# Side-chain replacements in a nanobody modelled against a KTSC domain-containing protein

A loop tyrosine stood out in the site on the target, a KTSC domain-containing protein from Bacillaceae. Both the framework and CDR2 of the starting nanobody (VHH) rested against this one residue.

Target sequence (possibly a single domain of the protein): MAFDKEEKINENAAVLNEKIIYDGLEMKVIAVYNNSVAAEFLEFPVKGREADFPYSRTAVNHKNYKRTHEILEETN

Starting binder sequence: EVQLVESGGGLVQPGRSLTLSCAASGFTGSLLTTGWYRQAPGKQRELVAAIAIDITEYADSVKGRFTISRDNAKNSIYLQMNSLRPEDTALYYCAAHFDDAPRYYWGQGTQVTVSS

A model of the two together, with the target as the first chain:
């Protein structure tokens, strides 16, 4: 639809504290940038995937994660 | 194919400084998630310093002495190591994560030896 073309990049971006799915793994968005988010794994170390993810945070392009729209509780 | 090549290791006396460099090539996009890791003989590989976009993190043992930086125009990652100690002796690896796969790429390492 013509309406969706004008807004799809902004509509695909997750928001701060949102749970996202990246490569089948749950992460929390900790910062939002124009093309990517910085995110942190909800469970770290990532059991069975420690060699793939030796660090608890990574950058993920907005096209490479799935939004859940669930906003996680902020850590005070 | 993504390649990471470390340089700048060597033998130095305690209290001295070294700068490690890592040249990255063979990828498309930006070098956003990068880090330095080290492995001493008989020990597990450990995180030394990492950058995720503009968020940095350091191992407690190196805070205040080591500084990670990245130059995206040169596709390069640096580790400035000051006030070196014998316990910093290790093989230092540069690593980068590209979110589209594979997950992490590793260099072959550069040896740092801190000894009298």
């Amino acid at each position: 639809m013509a309406f969706d073309k004008e807004e799809k990049i902004n509509e695909n971006a997750a928001v701060l504290n949102e749970k996202i799915i990246y490569d089948g793994l749950e992460m929390k968005v900790i910062a939002v940038y124009n093309n990517s988010v910085a995110a942190e794994f909800l469970e770290f170390p990532v059991k069975g995937r420690e060699a793939d993810f030796p660090y608890s945070r990574t950058a993920v392009n907005h096209k490479n994660y799935k939004r859940t729209h669930e906003i996680l509780e902020e850590t005070n | 194919e993504v390649q990471l090549v470390e340089s700048g290791g060597g033998l130095v006396q305690p209290g001295r400084s070294l700068t490690l460099s890592c040249a990255a090539s063979g990828f498309t996009g930006s070098l956003l998630t990068t880090g330095w890791y080290r492995q001493a003989p008989g020990k597990q590989r450990e995180l030394v310093a990492a950058i995720a976009i503009d968020i940095t993190e350091y191992a407690d043992s190196v805070k205040g002495r080591f500084t990670i930086s990245r130059d995206n125009a040169k596709n390069s990652i640096y580790l400035q190591m000051n006030s070196l100690r014998p316990e910093d002796t290790a093989l230092y690896y540069c690593a980068a994560h590209f979110d589209d796969a594979p997950r992490y790429y590793w260099g072959q390492g550069t040896q740092v030896t801190v000894s009298s």

Numbering ran sequentially along each chain, not by an antibody scheme. The tyrosine, target Tyr55, preceded a strand bearing Arg57 to Asn61, which met all three binder CDRs. Nothing was measured: the structures and all effects on binding came from a structure prediction model and were, at best, plausible estimates. Each step was compared with the working design, the best one up to that point.

## Step 1: p.Asp54Ile + p.Glu57Phe + p.His97Phe + p.Asp100Ala

With these four replacements in CDR2 and CDR3, computed binding went down sharply, and the starting design was retained. Binder Asp54 had hydrogen-bonded to target Tyr33, binder Glu57 to target Tyr55, and binder His97 to target Tyr22 and Thr58, whereas binder Asp100 was peripheral. Nonpolar side chains could not supply such bonds, a plausible cause, but the variant could not be placed reliably and no single replacement could be blamed.

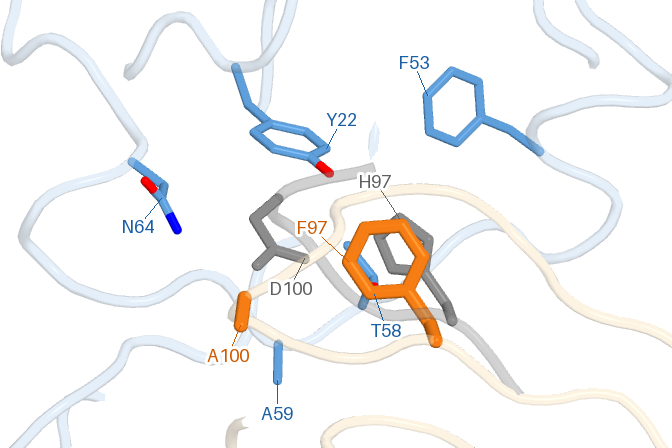
Close-up of p.His97Phe + p.Asp100Ala laid onto the earlier pose, with old side chains gray, new ones orange and target Tyr22, Phe53, Thr58, Ala59 and Asn64 blue. Each close-up shows one of several predicted models, with close polar atoms joined by dashes; the discussion ignores those that don't recur across predictions.

## Step 2: p.Ala52Val + p.Glu57Asp

This CDR2 pair was predicted to be advantageous and entered the working design. Binder Ala52 had touched only target Thr58, while valine also reached Ala38, Tyr55, Arg57 and Ala59, apparently filling spare room over the target's sheet. The shorter binder Asp57 kept the hydrogen bond to target Tyr55 but gave up a salt bridge with target Arg57.

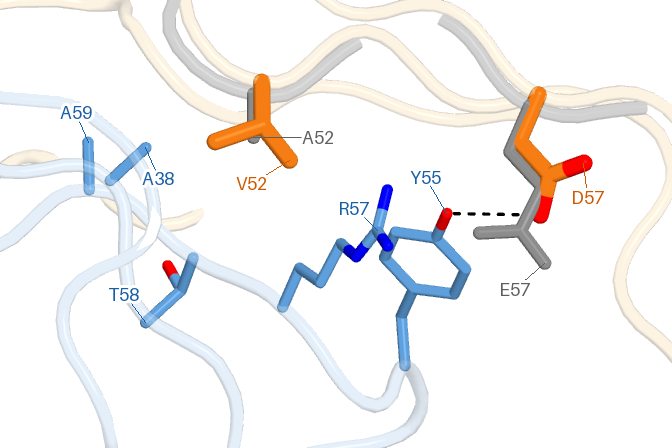
The p.Ala52Val + p.Glu57Asp pair with target Ala38, Tyr55, Arg57, Thr58 and Ala59.

## Step 3: p.His97Thr + p.Asp99Leu

These CDR3 replacements were disfavored by the calculation and dropped. Binder Thr97 lost histidine's hydrogen bonds to target Tyr22 and Thr58. Binder Leu99 lay against target Asn35 and Asn61, bonding to the latter through its backbone, but lacked aspartate's side-chain bonds to target Ser36 and Asn61. Either polar loss could have mattered.

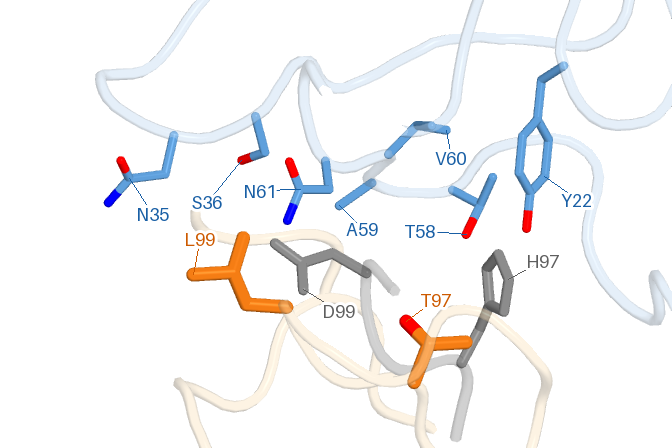
The p.His97Thr + p.Asp99Leu pair with target Tyr22, Asn35, Ser36, Thr58 and Asn61.

## Step 4: p.Val52Gln + p.Pro102Ala

Predicted affinity was far lower for this pair, which was not kept. No dependable pose emerged. Binder Pro102 in CDR3 had only grazed the target, so suspicion fell on the long, polar glutamine in valine's snug position, although the two effects were not separated.

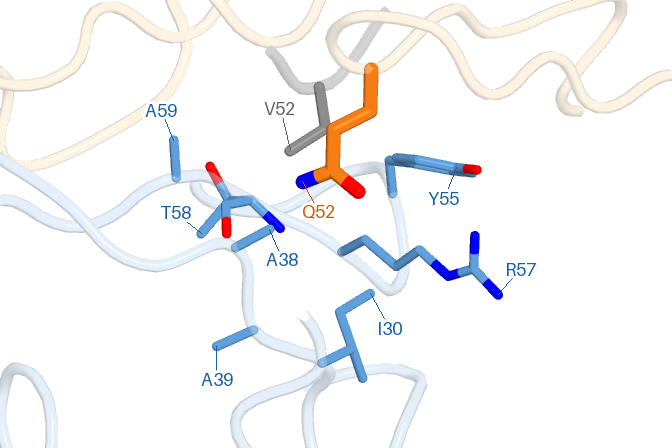
Close-up of p.Val52Gln with target Ala38, Tyr55, Arg57, Thr58 and Ala59.

## Step 5: p.Val52Ile + p.Asp57Glu

Lengthening both CDR2 side chains was predicted to be tolerated, without gain, and the working design stood. Binder Ile52 met the same target residues as valine. Binder Glu57 regained the salt bridge with target Arg57, while binder Asp99 lost a hydrogen bond and packing at target Asn61.

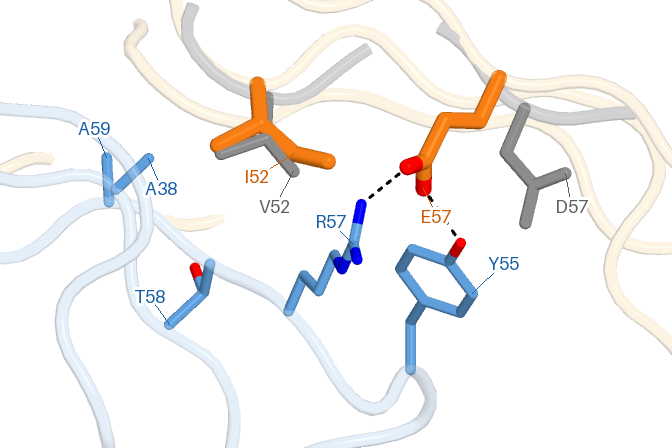
The p.Val52Ile + p.Asp57Glu pair with target Ala38, Tyr55, Arg57, Thr58 and Ala59.

## Step 6: p.His97Gln

Glutamine at this CDR3 position made the nanobody less likely to bind, by the model, so histidine stayed. Binder Gln97 preserved the hydrogen bonds to target Tyr22 and Thr58 but no longer packed against them, and binder Thr33 and Asp99 also lost contacts. Histidine's flat ring therefore seemed to contribute beyond hydrogen bonding.

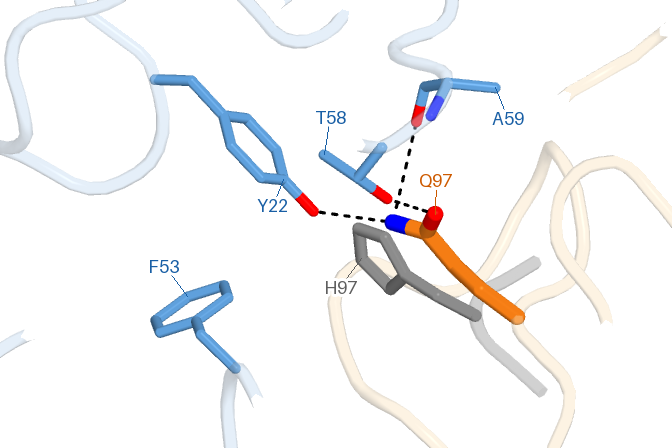
Close-up of p.His97Gln with target Tyr22, Phe53, Thr58 and Ala59.

## Step 7: p.Asp57Ala

Computed binding was essentially unchanged by this CDR2 truncation, which was not adopted. Alanine lost the hydrogen bond to target Tyr55 and scarcely reached that residue, while binder Ile53 gained packing against target Ala38. The bond was apparently either worth little or compensated.

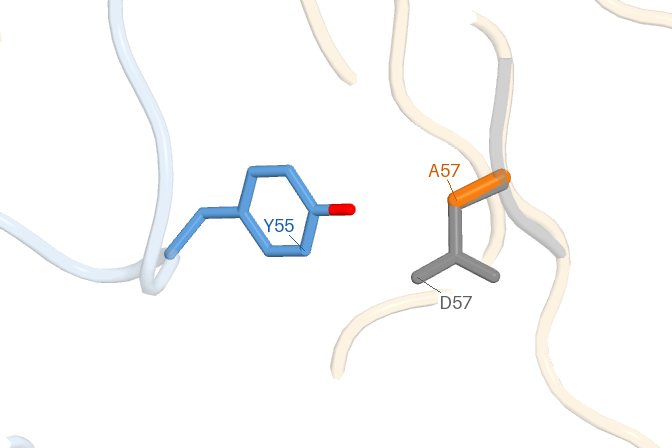
Close-up of p.Asp57Ala with target Tyr55.

## Step 8: p.Asp57Glu

Restoring glutamate alone was favored by the calculation and carried forward. Binder Glu57 bonded to and lay against target Tyr55 as aspartate had, with no salt bridge this time, so the contacts did not explain the gain. The working design now differed from the start only by p.Ala52Val, which isolated valine's predicted benefit. Comparison with step 5 also suggested that valine fitted better than isoleucine.

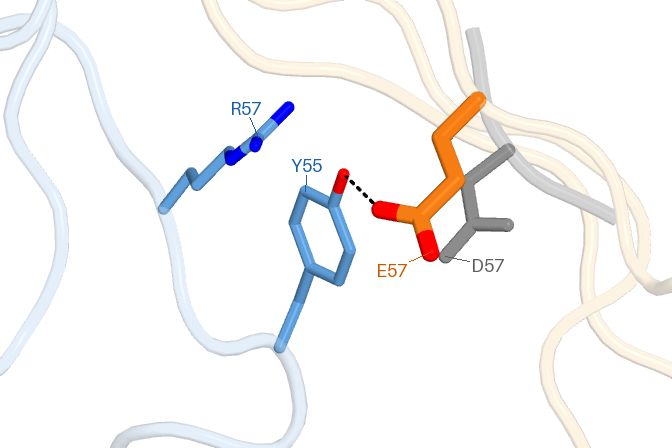
Close-up of p.Asp57Glu with target Tyr55 and Arg57.

## Step 9: p.His97Glu + p.Tyr104Asn

This CDR3 pair was predicted to be severely damaging and was discarded. The model found no trustworthy arrangement of the complex. Both replacements removed rings: binder His97 had lain against target Tyr22 and Thr58, and binder Tyr104 against target Pro54. Glutamate may also have been costly because a charge is difficult to withdraw from water.

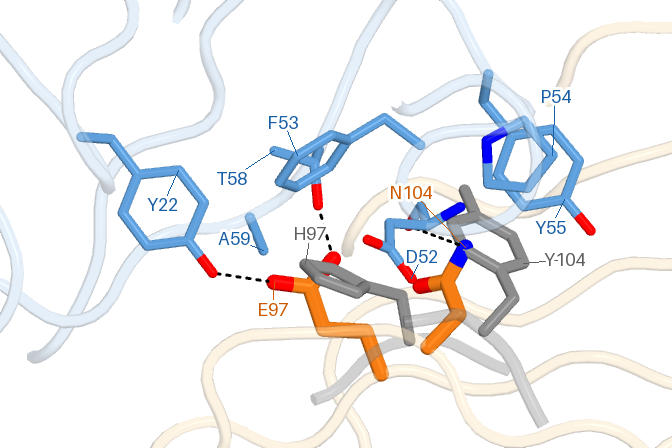
The p.His97Glu + p.Tyr104Asn pair with target Tyr22, Asp52, Phe53, Pro54 and Thr58.

## Step 10: p.Leu32Val + p.Asp99Arg

After these replacements, computed binding fell steeply, and neither was kept. In CDR1, binder Val32 still rested on target Ala59. Binder Asp99 had engaged target Tyr22, Val60, Asn64 and the Asn61 backbone, whereas arginine found no lasting partner, and binder His97 lost hold of target Tyr22. A long cation probably suited this polar niche poorly. A new salt bridge between binder Arg103 and target Asp52 did not compensate.

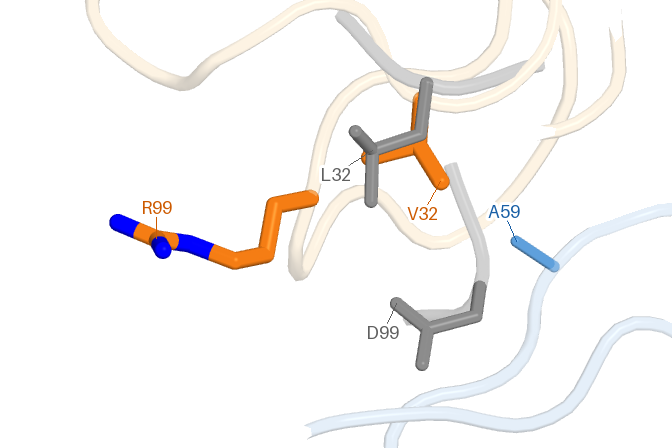
The p.Leu32Val + p.Asp99Arg pair with target Ala59, the old binder laid onto the new pose.

## Step 11: p.Val52Asn + p.Phe98Thr

By the model, this variant was much less likely to bind, and it was set aside. Its pose was too uncertain to interpret. Binder Phe98 in CDR3 had merely brushed target Tyr22, though it might have supported its own loop. As in step 4, a polar amide in place of the closely packed binder Val52 was a likely but unisolated cause.

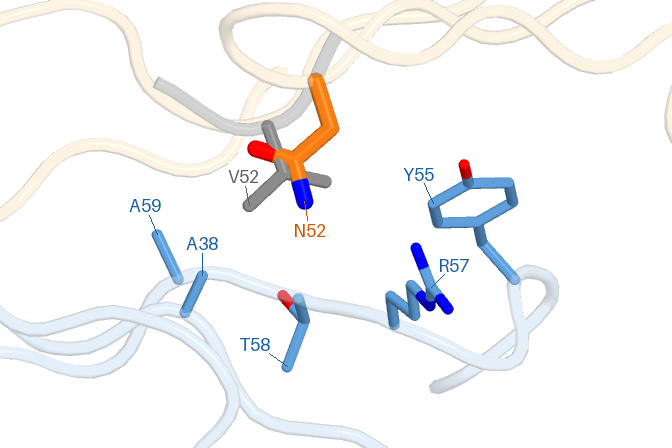
Close-up of p.Val52Asn with target Ala38, Tyr55, Arg57, Thr58 and Ala59.

## Step 12: p.Gly29Ser + p.Thr34Val + p.Glu57Asp + p.Tyr104Asn

Predicted affinity was higher with this set, which became the working design. The two CDR1 positions made no persistent target contact before or after, and binder Asp57 retained the bond to target Tyr55. Binder Asn104 kept tyrosine's contact with target Pro54 and added packing and a backbone hydrogen bond to target Asp52.

Nearby, binder His97 exchanged its bond to target Thr58 for one to the target Asp52 backbone, and binder Pro102 took over its packing against target Tyr22. CDR3 may thus have settled better against the target loop, but no replacement could be credited alone. The result also made binder Glu97 the likelier liability in step 9.

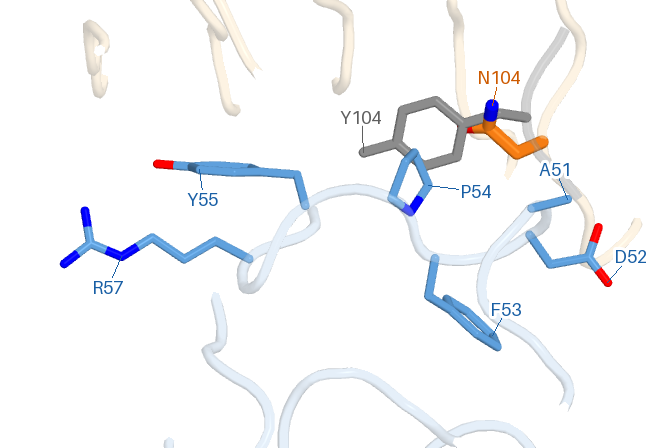
Close-up of p.Tyr104Asn with target Ala51, Asp52, Phe53, Pro54 and Tyr55.

## Step 13: p.Asp100Gly + p.Asn104Ala

The calculation disfavored these CDR3 truncations, and they were dropped. Binder Ala104 kept a backbone bond to target Asp52 and contact with Pro54, but stopped packing against Asp52. Binder position 100 remained marginal to target Asn64, although glycine may have loosened the loop: neighboring Asp99 traded packing on target Tyr22 for contacts with target Asn61.

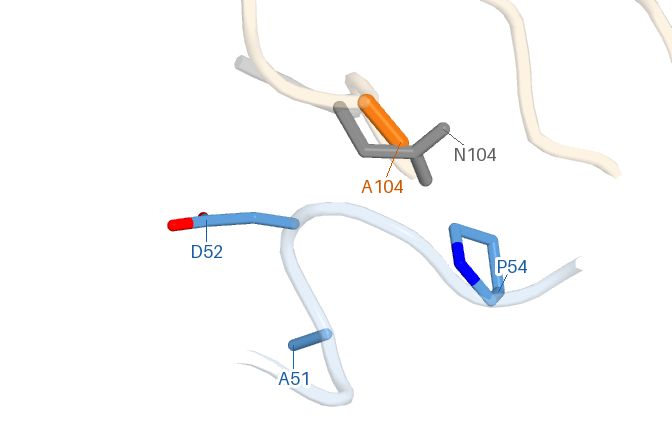
Close-up of p.Asn104Ala with target Ala51, Asp52 and Pro54.

## Step 14: p.His97Asp

Computed binding went down with aspartate, so histidine was retained. Binder His97 had bonded to target Tyr22 and the Asp52 backbone while leaning on target Phe53. Aspartate bonded only to target Thr58, and was probably too short, and unsuitably charged, to bridge the same groups.

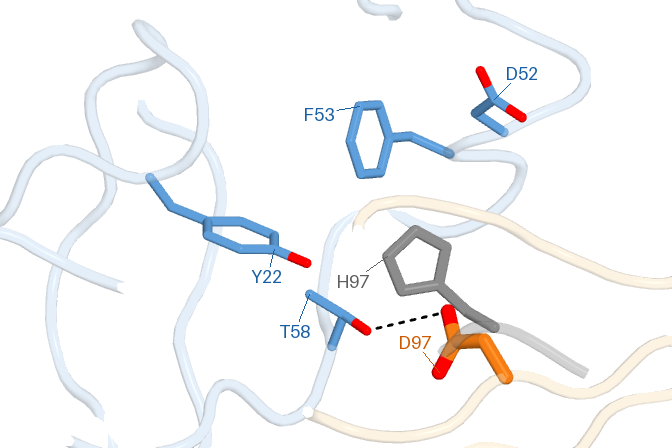
Close-up of p.His97Asp with target Tyr22, Asp52, Phe53 and Thr58.

## Step 15: p.Ile53Tyr

This CDR2 replacement lowered predicted affinity and was not kept. Tyrosine preserved isoleucine's packing on target Tyr33 and Ala59 and added a hydrogen bond to target Ser36. Binder Asp99, however, rearranged, gaining contacts with target Ser36 and Ala59 but losing its bond to target Asn64 and packing on target Tyr22. The larger ring may have disturbed a better arrangement nearby.

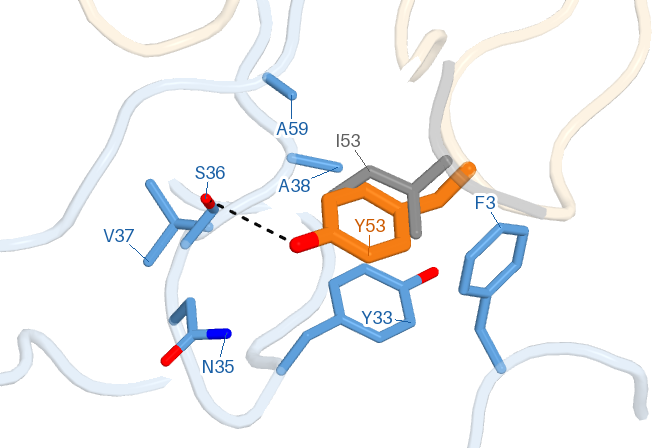
Close-up of p.Ile53Tyr with target Tyr33, Ser36, Ala38 and Ala59.

## Step 16: p.His97Tyr

Tyrosine here was predicted to be damaging, leaving the working design unchanged. Binder Tyr97 bonded to target Tyr22 and packed against Tyr22, Phe53 and Thr58, but lost the bond to the target Asp52 backbone. Binder Trp106 also lost its bond to the target Ala51 backbone. Broader aromatic contact apparently did not replace these links to the target loop.

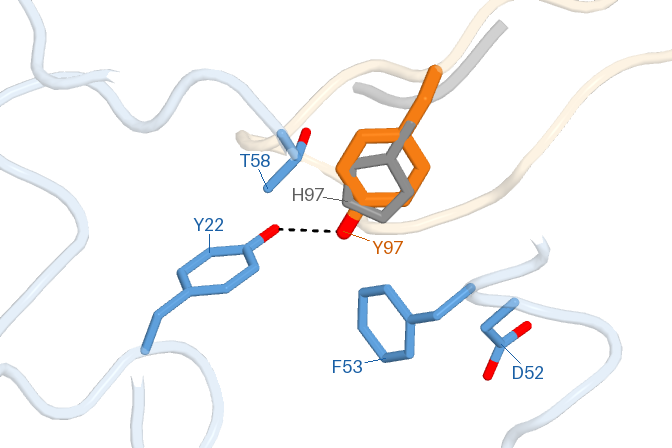
Close-up of p.His97Tyr with target Tyr22, Asp52, Phe53 and Thr58.

## Final design: p.Gly29Ser + p.Thr34Val + p.Ala52Val + p.Glu57Asp + p.Tyr104Asn

The design from step 12 was the best overall, with a confidently modelled interface and far higher predicted affinity than the start.

Final binder sequence: EVQLVESGGGLVQPGRSLTLSCAASGFTSSLLTVGWYRQAPGKQRELVAAIVIDITDYADSVKGRFTISRDNAKNSIYLQMNSLRPEDTALYYCAAHFDDAPRNYWGQGTQVTVSS

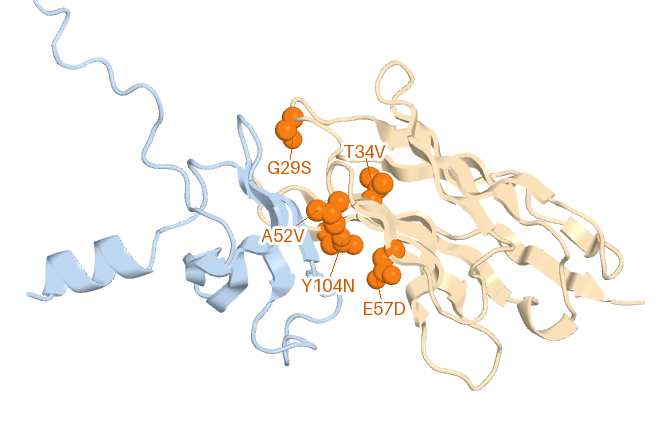
The whole final complex, with the target pale blue, the binder pale orange and side chains differing from the start as orange spheres.

## What the predictions favored

The predictions favored a compact hydrophobic residue at binder position 52, best of all valine, over the target strand around Thr58. At binder position 97 they preferred histidine, a small ring able both to pack and to hydrogen-bond, over every alternative tried. Isoleucine did better than tyrosine at binder position 53. Binder Asp99, beside target Asn61 and Asn64, and binder Asn104, beside target Asp52, were supported only by combined replacements. Binder position 57 was permissive, with glutamate ahead when tested alone.

Binder Thr33 and Asp54 supplied further hydrogen bonds, and framework Tyr37, Leu47 and Trp106 covered target Pro54 and Tyr55, though none was varied individually. The calculations argued against polar amides at binder position 52, acids at 97, leucine or arginine at 99, and wholesale exchange of polar contacts for hydrophobic ones. Larger rings that added contacts at the expense of existing hydrogen bonds were likewise disfavored.